# Designing a minibinder against a *Thiomicrorhabdus* protein

The target is a dinitrogenase iron-molybdenum cofactor biosynthesis domain-containing protein from *Thiomicrorhabdus*. Its site combines an exposed strand, a helix and neighboring loops.

Target sequence: MKIAISSIDGKTICGDAGSCQGFLIYEISTNQTIHQTYIELSREQILKNLTTPISDIPDHPLTDINAFITQSIEKELQSRLESDDIKVVKTKDHEPLMALNQIELTCH

Starting binder, 77 residues: MSEKELEEIFKEFMDSVMEIEEEDDNDIVYKVKPGARERLERVYNEAVEALKNEPGGKKAIYRVKAIYNIVLMLLRQ

Modelled complex:
Amino acid sequence: MKIAISSIDGKTICGDAGSCQGFLIYEISTNQTIHQTYIELSREQILKNLTTPISDIPDHPLTDINAFITQSIEKELQSRLESDDIKVVKTKDHEPLMALNQIELTCH
Amino acid sequence: MSEKELEEIFKEFMDSVMEIEEEDDNDIVYKVKPGARERLERVYNEAVEALKNEPGGKKAIYRVKAIYNIVLMLLRQ
């Protein structure tokens, strides 16, 4: 399971999802670990600049995410992500690890 | 209780159940600590009890509960 969180500084939840260049990627694995990485998009990879769905761009760093956490997202972008079965969560929290609790991280 | 002391209670709880490894500037790995399954409920309750009647304790309890839920989820994997 992969979760993307918009983060300009790589430490806090910040920035608008559509214009943000930086993202924290959390990968939850079956060996009781969570891997956190920080990635930066190229200008053409920034979400508001895409002319096609992310699912059509196999080399996009945000391909295959299951959920997206941000403090700010335009309605049109949110609808596009949700149409690809990406759960979108808007939060007022600034701590990325804590915000994972706002996604149903369930195996029930 | 001071803000520093509230943070120490949170960190003591988190350190009792989770290991954090910084691989480099861009990579962090969080792991469930050996023995966390057996001590989780006790150390969680101890942390909450220490915080519940303190100024600023509600925010600290929110953070403790977030880690508790993450550890529970990882233990069920």

All structures and binding changes here come from computational modelling, and none is measured.

Initially, the binder's second strand pairs with the target through backbone hydrogen bonds: I28 with target Q36, Y30 with target I34, and V32 with target Q32. Its third helix lies against target L97, M98 and N101. Edits are always in the binder, and each variant is compared with the baseline, the best design so far.

## 1. What do N26Y in the loop and Y30V on the pairing strand do?

The pair is computed to be unfavorable. Y26 adds packing on target G10, K11 and Y38 but loses the backbone bond to Y38. V30 stays paired, yet gives up tyrosine's packing on target I34, Q36 and L97, plausibly because valine is too short.

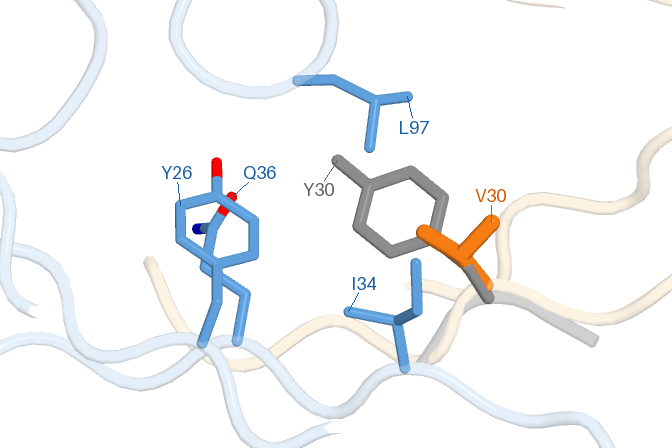
Y30V near target Y26, I34, Q36 and L97, with the old side chain gray, the new one orange and target residues blue. Here and below, any dashes link polar atoms that lie close in one sampled model; a bond that most other predictions lack is treated as absent in the text.

## 2. How do F10Y, Y62S, N69D and L74M fare in the helices?

They are predicted to be damaging. Y10 and D69 preserve their contacts, and M74 adds target T33. The small S62 loses tyrosine's hydrogen bonds to target D93 and Q102, a possible cost that this variant cannot isolate.

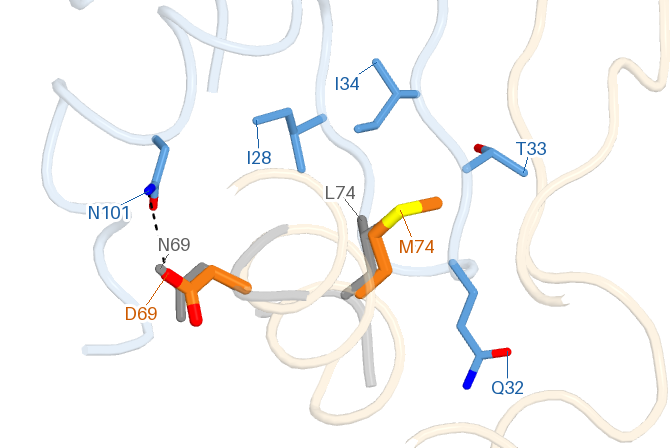
L74M and N69D beside target I28, Q32, T33, I34 and N101.

## 3. What about K4R, N26R, A50M and M73Q?

This set is predicted to be advantageous and becomes the baseline. R26 trades a backbone bond with target Y38 for one with Q36, and packs on Y38. Q73 keeps methionine's packing on target L105, while its amide bonds to the backbone of target I103 and L105, which may suit that loop. R4 and M50 make no lasting target contact.

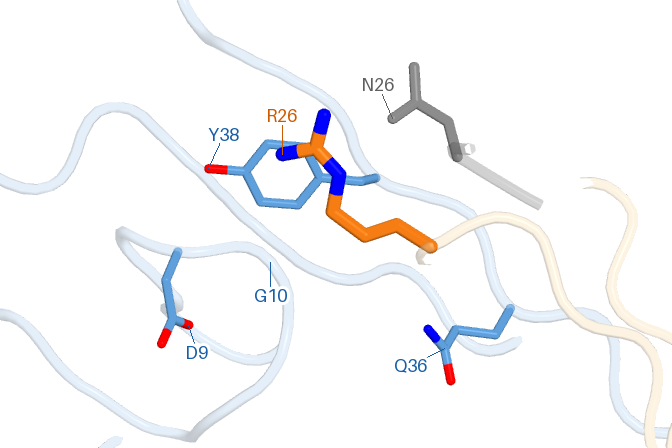
N26R with target D9, G10, Q36 and Y38.

## 4. How does the interface respond to D25P, V29N, I67V and L74F?

The variant is computed to be strongly unfavorable. P25 loses the salt bridge to target K11, N29 only grazes target H35, and the shorter V67 leaves target L97. F74 exchanges target Q32 for N101, and the binder shifts, perhaps to accommodate the ring.

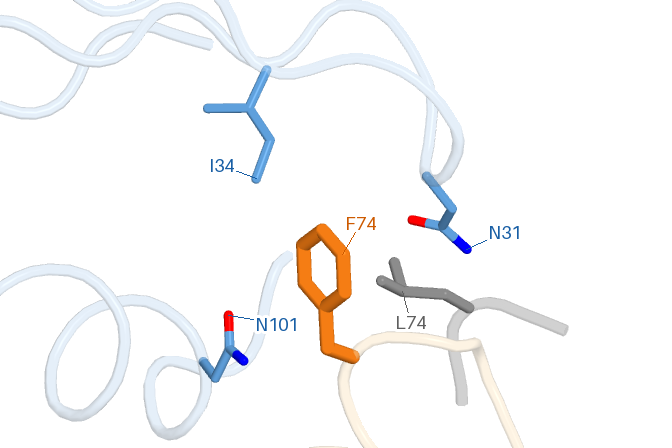
L74F near target N31, I34 and N101, with the old binder laid onto the new pose.

## 5. What follows from R37M, A66W, I67L and N69K?

Together they are predicted to be very damaging. W66 reaches target D93, while binder Y62 loses its hold there, suggesting crowding. L67 no longer packs on target L97, K69 drops the hydrogen bond to target N101, and M37 sits clear of the target.

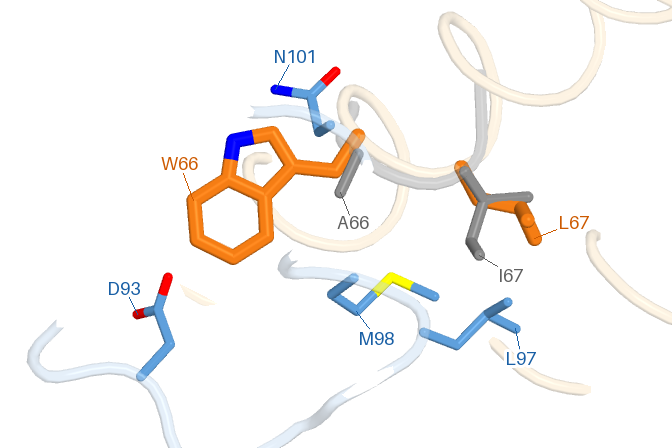
A66W and I67L facing target D93, L97, M98 and N101.

## 6. What happens with D25P and D27E at the start of the pairing strand?

They are predicted to be tolerated, with essentially no change, and the baseline stays. The salt bridge to target K11 disappears, but the longer E27 bonds to target H35 and packs on T37. Either these effects offset each other or neither matters much.

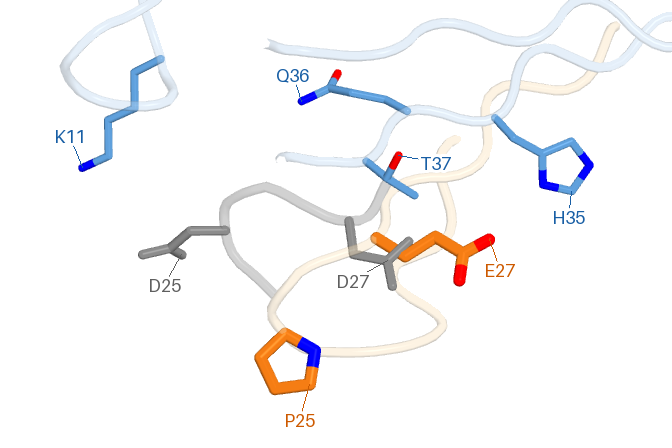
D27E and D25P near target K11, H35, Q36 and T37.

## 7. Where do F10N, D27T, K31R and L75F lead?

The result is computed to be highly unfavorable. R31 gains packing on target T33, while T27 and F75 remain peripheral. The small, polar N10 abandons target M98, and uncovering that hydrophobic side chain may contribute.

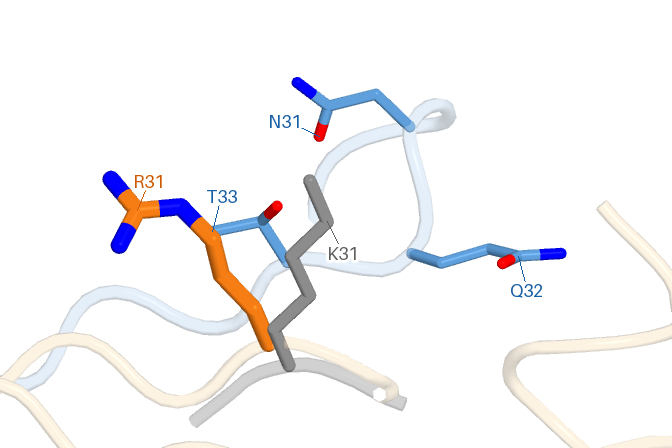
K31R alongside target N31, Q32 and T33.

## 8. What do Q73D and Q77V do near the binder's end?

A large loss is predicted. D73 still packs on target L105 but, lacking an amide donor, loses the backbone bonds to target I103 and L105. V77 forfeits a bond to the backbone of target S29 and packing on T106. These loops appear to suit hydrogen-bond donors.

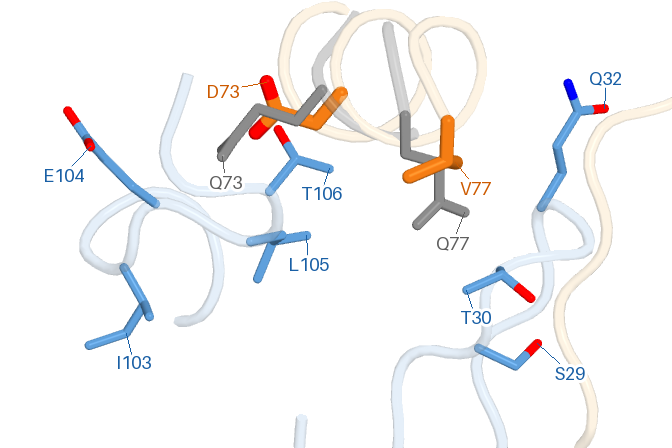
Q77V and Q73D among target S29, T30, Q32 and I103 to T106.

## 9. How do M18F in the first strand and A66T in the third helix compare?

The pair is computed to be favorable and joins the baseline. F18 makes no stable target contact, and T66 touches target M98 and N101 as alanine did. Nearby, binder R63 gains packing on target M98 and binder I70 on target N101, although binder N69 loses its bond there. A snugger helix is plausible, but neither edit can be credited alone.

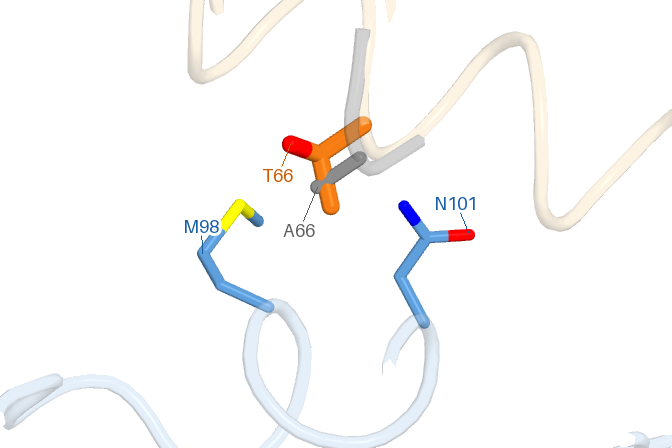
A66T against target M98 and N101.

## 10. What comes of D25Q, I28T, Y30W and V32I, in and beside the pairing strand?

The combination is predicted to be damaging. Strand pairing survives, and the larger W30 adds target Y26 and Q36. However, Q25 loses the salt bridge to target K11, and binder R26 loses its bonds to target D9 and Q36, which may outweigh the extra packing.

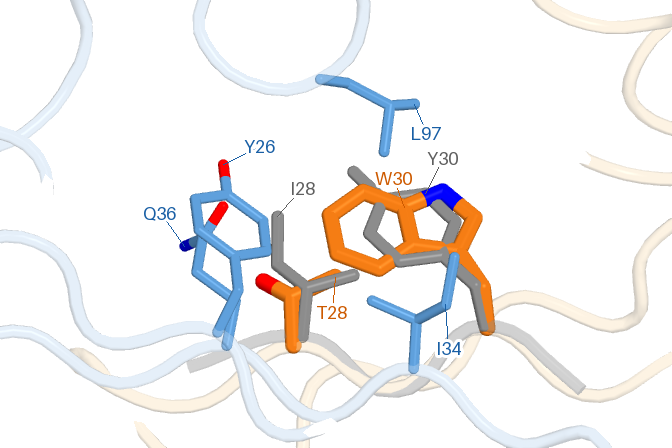
Y30W and I28T with target Y26, I34, Q36 and L97.

## 11. What is the effect of R26Q with L74M?

It is computed to be severely unfavorable. In the baseline, R26 contacts target D9, G10, Q36 and Y38, and L74 packs on target Q32 and I34. The variant has no reliable placement on the target, so its contacts cannot explain the result.

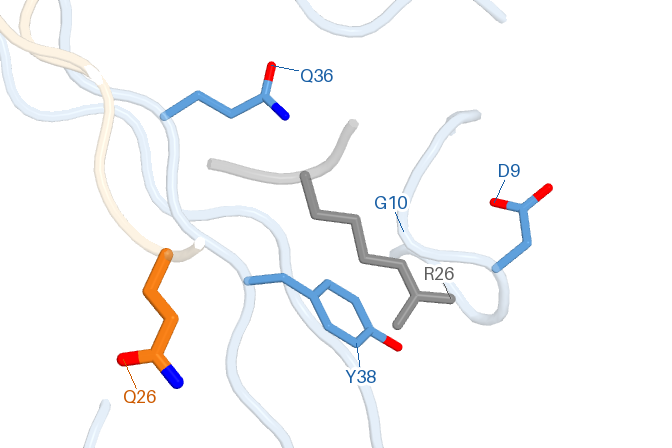
R26Q near target D9, G10, Q36 and Y38, with the variant laid onto the earlier design's pose.

## 12. How does the binder take D27F, I28A, V43K and I67A?

These edits are predicted to be heavily damaging. F27 cannot keep aspartate's bond to target H35, A28 stays paired, and K43 lies off the interface. A67 loses both target L97 and M98, probably leaving a gap against that hydrophobic patch.

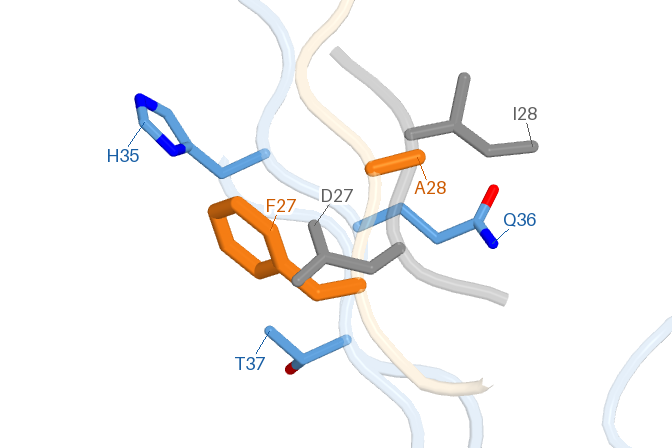
I28A and D27F along target H35, Q36 and T37.

## 13. And I28T, V32K, Y62F and L74F?

Their computed effect is strongly unfavorable. T28 stays paired and F62 is out of contact, but K32 swaps its backbone pairing with target Q32 for another hydrogen bond. F74 leaves target Q32 for L97 and L100. As in variant 4, the ring may disturb the fit.

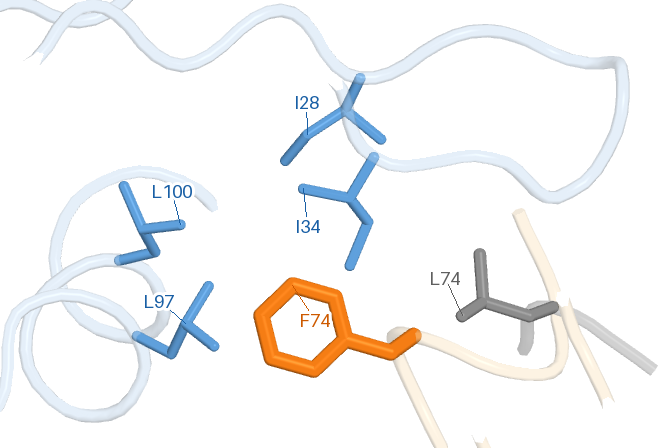
L74F near target I28, I34, L97 and L100, with the old binder laid onto the new pose.

## 14. What do V29E, Y62K, I67V and Q73F bring?

The prediction is unfavorable. E29 moves from target H35 to T33, K62 makes no contact, and V67 again leaves target L97. F73 spreads onto target T106 and C107, but its ring cannot replace glutamine's bond to the backbone of target L105.

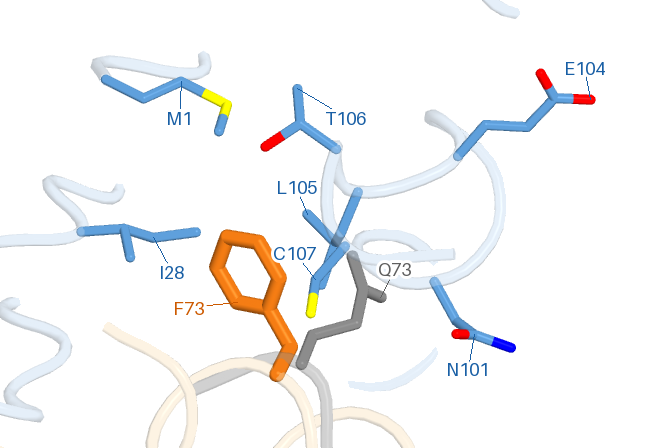
Q73F with target I28, N101 and E104 to C107.

## 15. How do L6K, D25E, R26N and Q73R turn out?

They are predicted to be damaging. K6 remains off the interface, E25 loses target K11, and N26 pairs with target Y38 but gives up D9, G10 and Q36. R73 bonds to the backbone of target N101 and I103 instead of L105, so a donor at 73 does not guarantee a favorable variant.

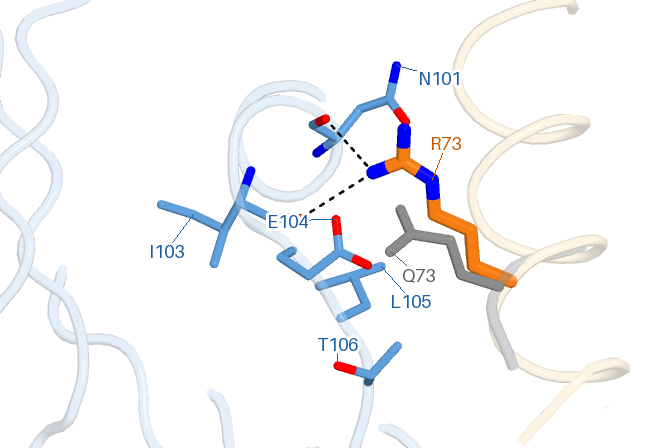
Q73R beside target N101 and I103 to T106.

## 16. What results from F10I, V32A, R63Y and Q73Y?

The set is computed to be very unfavorable. I10 leaves target M98, A32 unpairs from target Q32, and Y63 loses the salt bridge to target E95. Y73 gains packing on target I28 but drops the backbone bond to L105. Any of these losses could contribute.

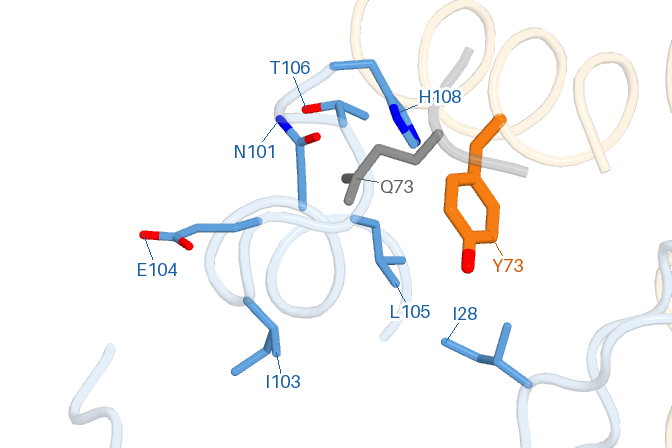
Q73Y among target I28, N101, I103 to T106 and H108.

## 17. What changes with V32I on the strand and R63M on the third helix?

The pair is predicted to be damaging. I32 keeps valine's contacts. M63 still packs on target M98 but, being neutral, loses the salt bridge to target E95. That charge pair is the likelier cause, though it is not tested alone.

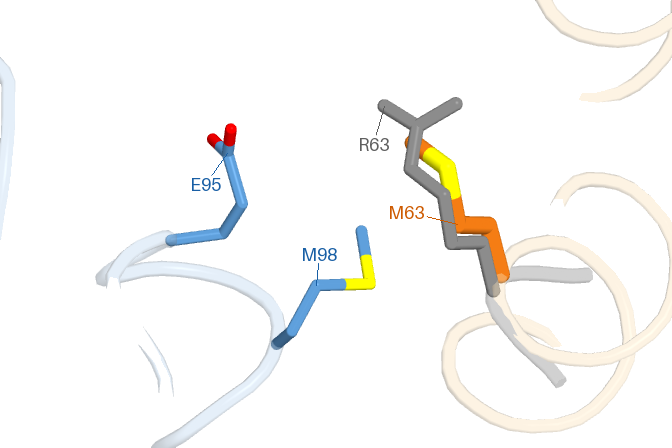
R63M facing target E95 and M98.

## 18. How do D27S, Y30F, K31L and L74V perform?

The variant is computed to be unfavorable. F30, L31 and V74 keep their predecessors' partners, while S27 bonds to target T37 instead of H35. Binder R26 and Q77 also lose hydrogen bonds, but the contacts offer no clear explanation.

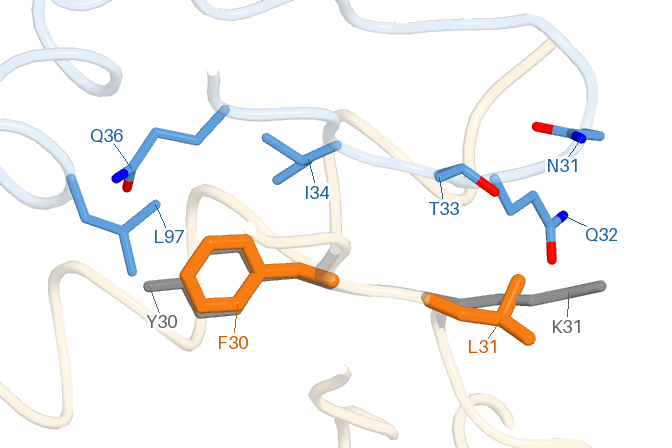
Y30F and K31L with target N31 to I34, Q36 and L97.

## What does this target want from a binder?

The best design is variant 9, carrying K4R, M18F, N26R, A50M, A66T and M73Q. It has a confidently modelled interface and is predicted to be far more favorable than the start.

Final sequence: MSERELEEIFKEFMDSVFEIEEEDDRDIVYKVKPGARERLERVYNEAVEMLKNEPGGKKAIYRVKTIYNIVLQLLRQ

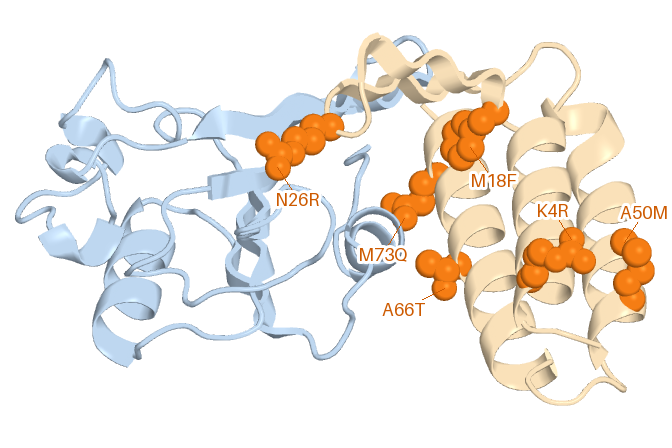
The final complex, with the target pale blue, the binder pale orange and side chains that differ from the start as orange spheres.

The predictions favor a binder strand paired through positions 28, 30 and 32 with target Q36, I34 and Q32, with tyrosine at 30 reaching target L97 and arginine at 26 in the preceding loop. Against the target helix, they favor hydrophobic F10 and I67 on target M98, a compact threonine at 66, and a positive R63 opposite target E95. At the binder's end, they favor leucine at 74 against target Q32 and I34, and glutamines at 73 and 77 bonding to the target's loop backbones.

Changes to avoid, by the same predictions, include shrinking 67, removing the charge at 63, and placing aromatic rings at 66, 73 or 74. Because every variant combines edits, these preferences remain inferences.